Side-chain replacements in a minibinder for DNA polymerase III subunit delta

Target, DNA polymerase III subunit delta from Rikenellaceae: MAKQNFRDVQQQARQIMTTLRGGVYAPLYLLMGEEGFYTDKISNYIATHALGEGERDFNQTVVYGKDSDGAAVVSLCRRYPMMSPRQVVIVREAQSLRNFELLGHYAQQPLASTVLVICYKGKSLDKRSAVYKQLSSCAGAVVLESPSPRDYEMEGWIRELFAAYGCAIEPKAIQMLADHLGTELQKIDNEVEKLFTRLPEGTKQVTAADIEQNIGISKDFNNFELTRALSERDMARALLIVEHFAADPKDNPIPVTLATLFNHFQRIVTLGIAKWENQRQGRPALAGLSETEIARLLKLPAPFFAREYVTASANYPNAKVFTILGWLREYDMKSKGMNAGSADGGELLRELILRIATL

Starting minibinder: GKLLLNLLGGNKSALKGFAAFVKESVKDIDNEEEKNERIAVLIKHYFKIMGYEESKITDEDIKEAVKELKEIIK

Modelled complex:
Amino acid sequence: MAKQNFRDVQQQARQIMTTLRGGVYAPLYLLMGEEGFYTDKISNYIATHALGEGERDFNQTVVYGKDSDGAAVVSLCRRYPMMSPRQVVIVREAQSLRNFELLGHYAQQPLASTVLVICYKGKSLDKRSAVYKQLSSCAGAVVLESPSPRDYEMEGWIRELFAAYGCAIEPKAIQMLADHLGTELQKIDNEVEKLFTRLPEGTKQVTAADIEQNIGISKDFNNFELTRALSERDMARALLIVEHFAADPKDNPIPVTLATLFNHFQRIVTLGIAKWENQRQGRPALAGLSETEIARLLKLPAPFFAREYVTASANYPNAKVFTILGWLREYDMKSKGMNAGSADGGELLRELILRIATL
Amino acid sequence: GKLLLNLLGGNKSALKGFAAFVKESVKDIDNEEEKNERIAVLIKHYFKIMGYEESKITDEDIKEAVKELKEIIK
Repeated sequence: MAKQNFRDVQQQARQIMTTLRGGVYAPLYLLMGEEGFYTDKISNYIATHALGEGERDFNQTVVYGKDSDGAAVVSLCRRYPMMSPRQVVIVREAQSLRNFELLGHYAQQPLASTVLVICYKGKSLDKRSAVYKQLSSCAGAVVLESPSPRDYEMEGWIRELFAAYGCAIEPKAIQMLADHLGTELQKIDNEVEKLFTRLPEGTKQVTAADIEQNIGISKDFNNFELTRALSERDMARALLIVEHFAADPKDNPIPVTLATLFNHFQRIVTLGIAKWENQRQGRPALAGLSETEIARLLKLPAPFFAREYVTASANYPNAKVFTILGWLREYDMKSKGMNAGSADGGELLRELILRIATL
Repeated sequence: GKLLLNLLGGNKSALKGFAAFVKESVKDIDNEEEKNERIAVLIKHYFKIMGYEESKITDEDIKEAVKELKEIIK
């Protein structure tokens, strides 16, 4: 069975929110998966909007799975609302709920006046289980499964986040956010919210400089600039960046830097092999390798980033890249025997860059 | 790993790098026959880009190299 990509999850969440904003509530929400961002967004919206402020005390119950069980939740779900057209039962941390399968039995004959919201975090229900089939087959039920996003899915998500503020974001700024915060959706959402409290009204585009000034990610001394310097064989700039990392190891941990470099050179040689195979067949080196095709081949966030790898593959013969990859694994092992922030760690990176420069 | 290292002229760093590359290249291939074929292709390309004569490398050498590399990336 093919994995659901994160754009599909994003679209489903948008549709769910649109329906909720229209005042339409399903009898049951099964919100599950490794990524909790949309589970929290949807359940919090229901908690604050499904009932008027005066109705909540009598008609809304929030339970935590650790503090309850399936029988107790079913009992709550079968109560009739008091002076309201509906009641709301929200089960947070439902992955910790004992006798969870009883919710499936409830879903066979749900009470029409009850909205049940199941927040099942950290994992998904086994889709072969009876309880999943019972919950998902409930008439009108909403099921959302949120896997962790992949790195290459982050550009689209970040662009839509900024679009909600009426704002574009330049590709370098996207890279800086993704590089620094990874796939931590709630953290990115929080940082962007703070960013917009600091930006001038009427800002139409967020730049790398805006990210640097307001979030504190250096536009000149980051992993993106390091890989770019190496791609261009600008070893003086690479050394300056590595010296900056050594001076601030808490924000630039050496294992992360080495992993970033490994991924970078792996992409370089992947393209180099594709070019070499074309040439063996008597074709131009880049035959069939548009920026879009290179981005697919290398799993890049956007075709724009392919240009760097075309340059890098011209500067690094495949045989030398395999040697560099070997050094990166060797230095990764060495780095794990060192204290964070030691002078030895900075010297390790400097030594590595100098070896690459002389190769 | 002795066969692969000997054929590569004793470059341990390049062998480590190649092994790491191969591991990443096949991590999403579930079928063992498909995995072995991909590894064999990568090994052939690696030998050629490292300057070894194709005529001196037999199909048996490739099969043995695939086995050695699979042990290394385990």

Every structure described here, and every gain or loss in binding, is computed rather than measured.

Round 1. Do the binder replacements Ser13Met + Gly17Glu + Leu42Ala disrupt association with the target?

Prediction: Yes, severely, and the starting design remains the reference, the best so far. In it, binder Ser13 hydrogen-bonds to target Trp327, Gly17 in helix 2 grazes target Phe322, Leu325 and Gly326, and binder Leu42 makes no steady contact. The variant cannot be placed reliably, perhaps because a charged glutamate does not fit where glycine sits.

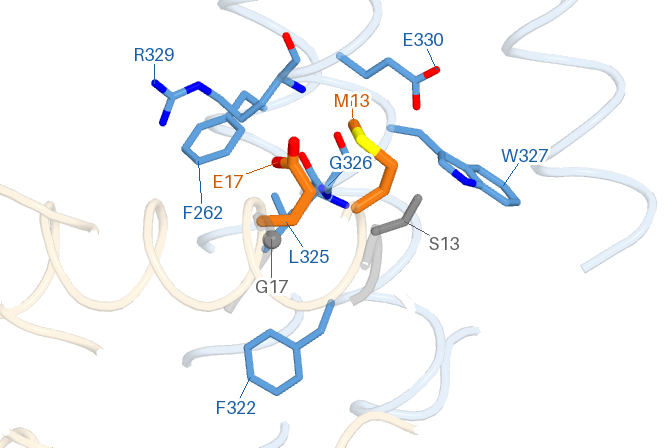
Ser13Met and Gly17Glu laid onto the earlier pose near target Phe322 and Trp327, with old side chains gray, new ones orange and target residues blue. Throughout, dashed lines are the polar contacts of just the one model drawn; only those that persist from model to model count as bonds in the text.

Round 2. Might the Phe18Tyr + Ala20Ile + Ile49Phe variant bind more poorly?

Prediction: Yes, far poorer binding is expected. In the reference, binder Phe18 rests on target Phe322, Ala20 on target Phe262 and Arg329, and Ile49 on target Trp276, Asn318 and Phe322. Enlarging all three leaves no dependable pose, which may reflect crowding.

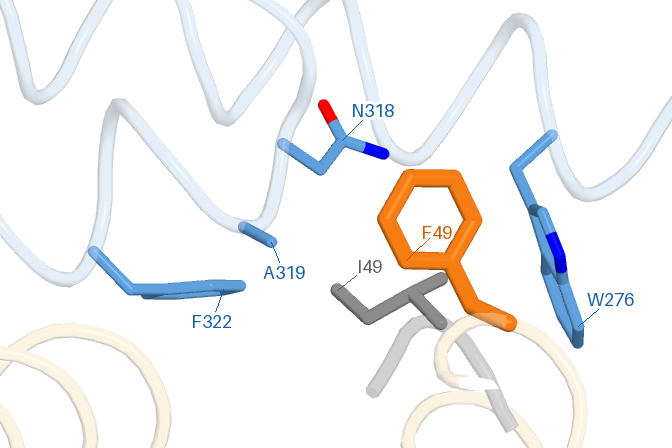
Ile49Phe beside target Trp276, Asn318, Ala319 and Phe322.

Round 3. Is Ile49Tyr neutral as far as binding goes?

Prediction: No, it is computed to be detrimental. This single replacement in helix 3 makes the binder's placement uncertain. The site among target Trp276, Asn318 and Phe322 probably suits a compact, branched hydrocarbon better than a large ring with a polar tip.

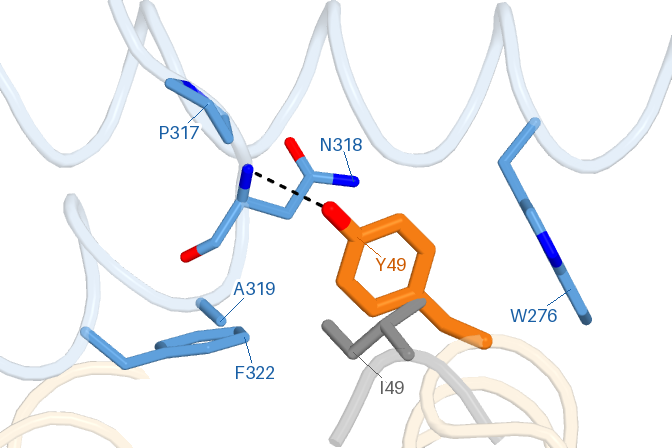
Ile49Tyr with target Trp276, Asn318 and Phe322.

Round 4. What verdict describes the binding consequence of Ala20Leu?

Prediction: Improvement, and a large one in the model, so this variant becomes the reference. Leu20 in helix 2 meets target Phe262 and Arg329, as alanine does, but plausibly covers more of the ring and of the arginine's hydrocarbon stem. The pose also shifts: binder His45 gains contact with target Ile273, while binder Ile49 leaves target Trp276.

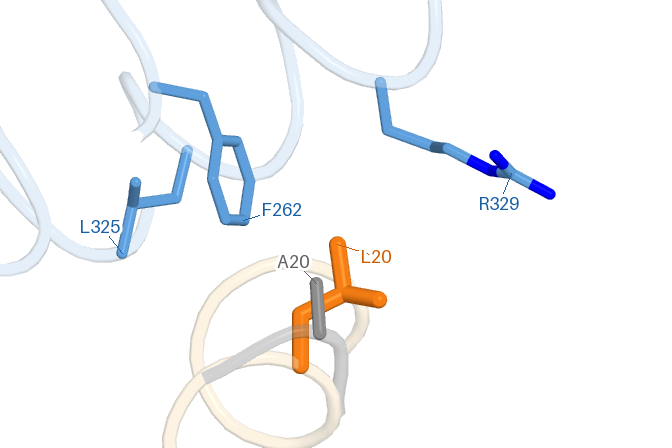
Ala20Leu beside target Phe262, Leu325 and Arg329.

Round 5. Which binds more strongly, Gly17Ser + Phe21Ile + His45Tyr or the reference?

Prediction: The reference is expected to, by far. Binder Ser17 now sits against target Leu325, but where Phe21 spans target Val269, Thr270, Ile273 and Phe322, isoleucine reaches only Val269. Binder Tyr45 loses histidine's contact with target Ile273 and its hydrogen bond to Trp276, and binder Ala14 parts from target Phe322. Thinner hydrophobic packing is the likely cost.

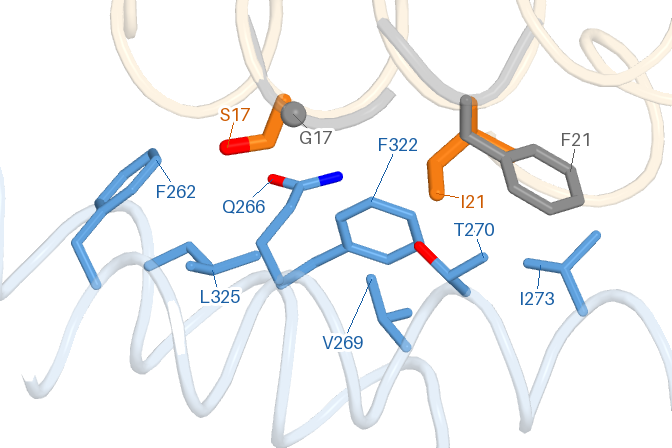
Phe21Ile and Gly17Ser near target Val269, Ile273 and Leu325, with the earlier binder laid onto the new pose.

Round 6. Does Gly17Leu + Lys27Trp + Leu42Ile disrupt the binder's association with the target?

Prediction: Yes, modelled association is badly disrupted, and no clear pose emerges. In the reference, binder Lys27 has no steady partner and Leu42 only brushes target Ile273. Suspicion falls on binder position 17, where leucine may collide with the target helix around Gly326.

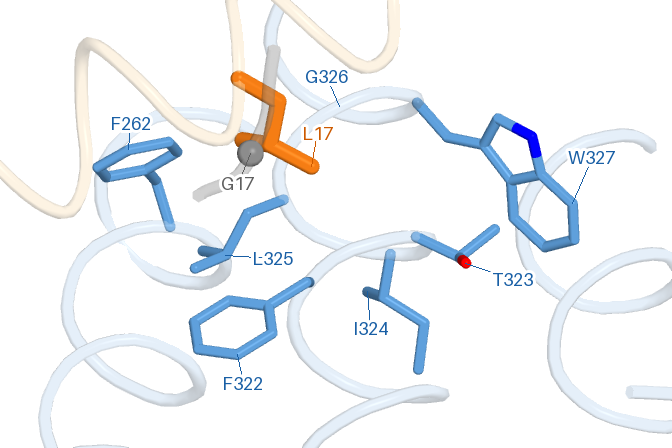
Gly17Leu laid onto the earlier pose, near target Phe322, Leu325 and Gly326.

Round 7. Might Ala14Ser + Lys16Gln + Ile49Met be expected to bind more poorly?

Prediction: Yes, poorer binding is expected. Binder Ala14 lies against target Phe322, which the more polar serine merely skims. Binder position 16 grazes target Gly326 either way. Met49 trades target Ala319 and Phe322 for Ile273 and Trp276, and binder His45 loses Ile273. A looser hold on Phe322 may explain the decline.

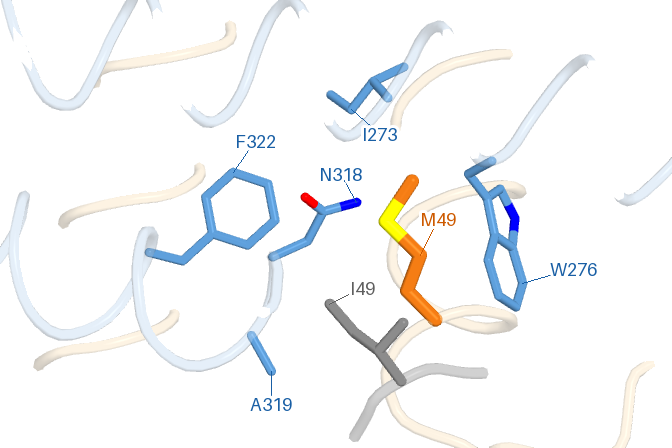
Ile49Met among target Ile273, Trp276, Asn318, Ala319 and Phe322.

Round 8. Is Ser13Gly + Leu20Lys + Tyr46Trp a neutral change for binding?

Prediction: No, it is predicted to be very detrimental, leaving the pose unresolved. In the reference, binder Ser13 lightly touches the target around Trp327, Leu20 covers target Phe262 and Arg329, and binder Tyr46 meets target Phe322. Glycine could loosen helix 2, lysine could repel Arg329, and tryptophan could be too bulky, but these effects cannot be separated.

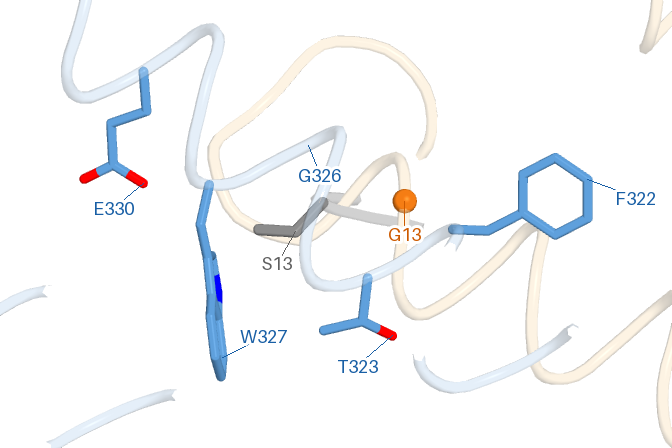
Ser13Gly facing target Thr323, Gly326, Trp327 and Glu330.

Round 9. What does Phe21Leu + Glu24His + Arg38Asn mean for binding?

Prediction: Decline, computed to be steep. The binder gives up the broad ring of Phe21, the glutamate that leans on target Gln266, and the arginine that forms a salt bridge with target Glu277. No trustworthy pose remains, plausibly because packing and charge pairing suffer together.

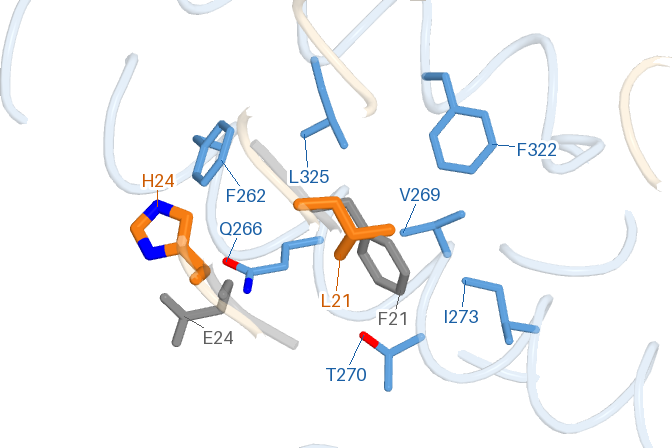
Phe21Leu and Glu24His near target Gln266, Val269, Thr270, Ile273 and Phe322.

Round 10. How does Ala14His + Glu24Ser + His45Val rank against the reference?

Prediction: The reference is predicted to bind much more strongly. Its Ala14 contacts target Phe322, its Glu24 contacts target Gln266, and its His45 nestles against target Ile273 and Trp276 while hydrogen-bonding to Trp276 and Asn318. A valine side chain cannot make such bonds, which may be one reason the variant finds no settled position.

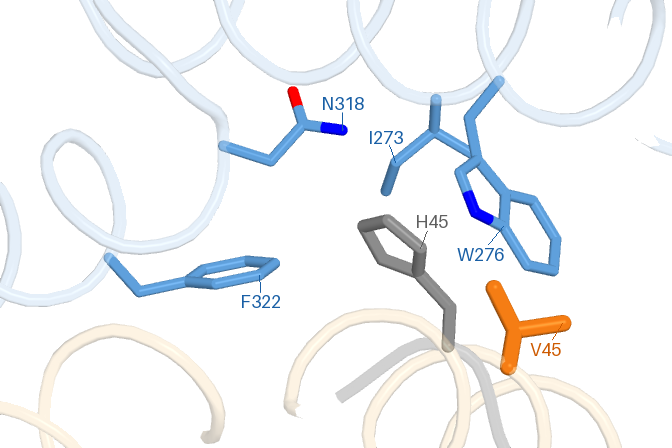
His45Val among target Ile273, Trp276, Asn318 and Phe322.

Round 11. Does Lys16Ile + Lys48Ile + Glu54Asp disrupt association with the target?

Prediction: No, modelled association is promoted, and all three replacements pass into the new reference. Where binder Lys16 only grazes target Gly326, isoleucine settles on Gly326 and Arg329. Binder positions 48 and 54 have no steady partners beforehand; now Ile48 brushes target Trp276 and Arg280, and the loop residue Asp54 forms a salt bridge with Arg280. Binder Phe21 also gains target Gln266 and binder His45 gains target Phe322, although binder Lys44 comes near the like-charged Arg280. Removing two lysines near target arginines plausibly helps, but no replacement can be credited alone.

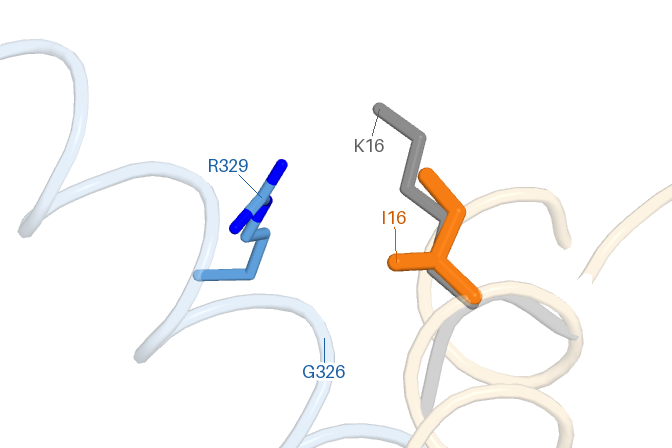
Lys16Ile beside target Gly326 and Arg329.

Round 12. Might the Gly17Phe variant bind the target more poorly?

Prediction: Yes, much poorer binding is expected. Glycine lies close to target Phe322, Leu325 and Gly326, and a ring in its place is enough to leave the binder without a credible pose. The helices seem to approach too closely here for added bulk, consistent with the setbacks that include glutamate, serine or leucine.

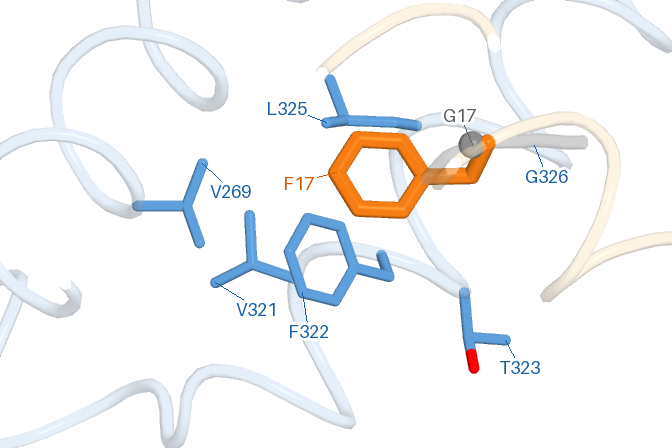
Gly17Phe laid onto the earlier pose, near target Phe322, Leu325 and Gly326.

Round 13. Is Ile16Glu + Leu20Phe + Ile49Met neutral for binding?

Prediction: No, it is strongly detrimental in the model. Binder Glu16 loses target Arg329 despite their opposite charges, and only skims Gly326. Phe20 keeps leucine's partners, while Met49 loses target Ala319. Elsewhere, binder Leu42 separates from target Ile273, and His45 loses both its packing and its hydrogen bond with target Asn318. A new hydrogen bond from binder Asn11 to target Thr323 apparently cannot compensate.

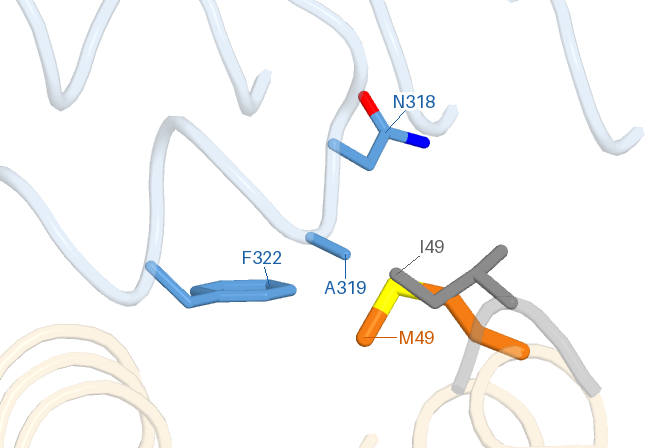
Ile49Met with target Asn318, Ala319 and Phe322.

Round 14. Which verdict sums up the effect of Ala14Ile on binding?

Prediction: Decline, as modelled. Alanine in helix 2 tucks against target Phe322, whereas isoleucine meets target Thr323 instead. Together with the serine and histidine variants, this suggests that a small nonpolar group fits best beside that ring.

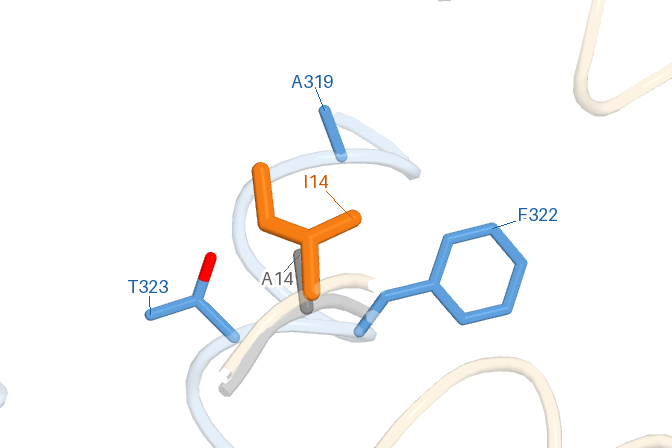
Ala14Ile near target Ala319, Phe322 and Thr323.

Round 15. Which binds more strongly, Phe18Leu + Leu20Phe + Ile48Thr or the reference?

Prediction: The reference, by a wide computed margin. Binder Leu18 still meets target Phe322, Phe20 still meets target Phe262 and Arg329, and Thr48 rests more fully on target Trp276 than isoleucine does. Binder Ser13 gains a hydrogen bond to target Trp327, while binder Leu42 loses target Ile273. These contacts do not explain so large a drop.

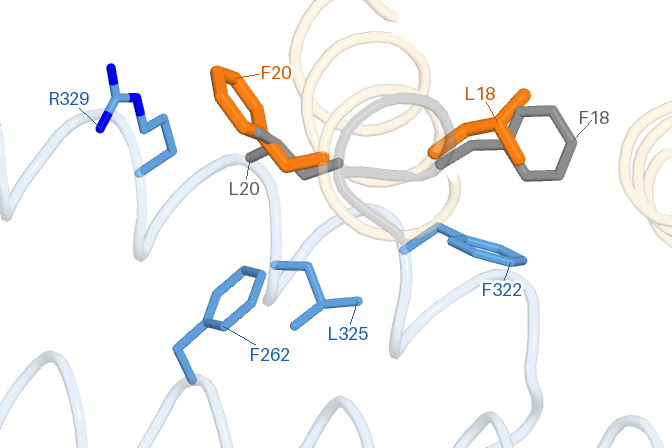
Leu20Phe and Phe18Leu with target Phe262, Phe322, Leu325 and Arg329.

Round 16. Does Ser13Leu + Arg38Gly + Asp54Tyr disrupt the binder's association?

Prediction: Yes, severe disruption is expected, and the variant has no convincing placement. It removes two salt bridges, from binder Arg38 to target Glu277 and from binder Asp54 to target Arg280, and adds bulk where Ser13 skims target Gly326 and Trp327. Any of these could contribute.

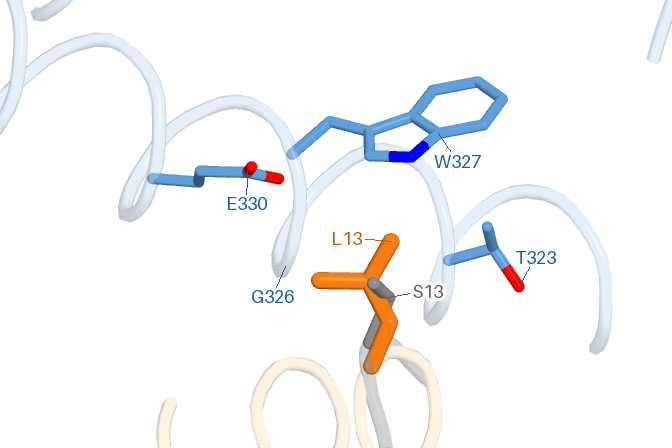
Ser13Leu facing target Thr323, Gly326, Trp327 and Glu330.

The best design overall comes from round 11 and carries Lys16Ile + Ala20Leu + Lys48Ile + Glu54Asp. It is predicted to bind far better than the start, through a confidently modelled interface.

Its sequence: GKLLLNLLGGNKSALIGFALFVKESVKDIDNEEEKNERIAVLIKHYFIIMGYEDSKITDEDIKEAVKELKEIIK

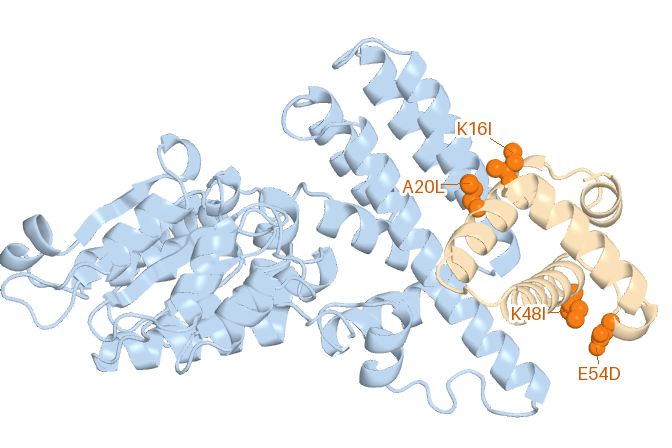
The whole complex, with the target pale blue, the binder pale orange and the side chains that differ from the start as orange spheres.

What does this target want from a binder? The predictions favor nonpolar cover for target Phe322, supplied by binder Ala14, Phe18 and Phe21 in helix 2 and by Tyr46 and Ile49 in helix 3. The Phe21 ring also spans the target helix from Gln266 to Ile273. Near target Phe262 and Arg329 they favor leucine at binder position 20, the only gain traced to a single replacement, with Ile16 alongside. The preferred design adds polar anchors: binder His45 hydrogen-bonded to target Asn318, binder Arg38 paired with target Glu277, and binder Asp54 with target Arg280.

The clearest things to avoid in the binder, on these predictions, are bulk at Gly17, a larger side chain at Ala14 and an aromatic ring at Ile49. Lysine or phenylalanine at position 20, a smaller residue at 21, and the loss of His45 or the salt bridges also look unfavorable, though that evidence comes only from combined replacements.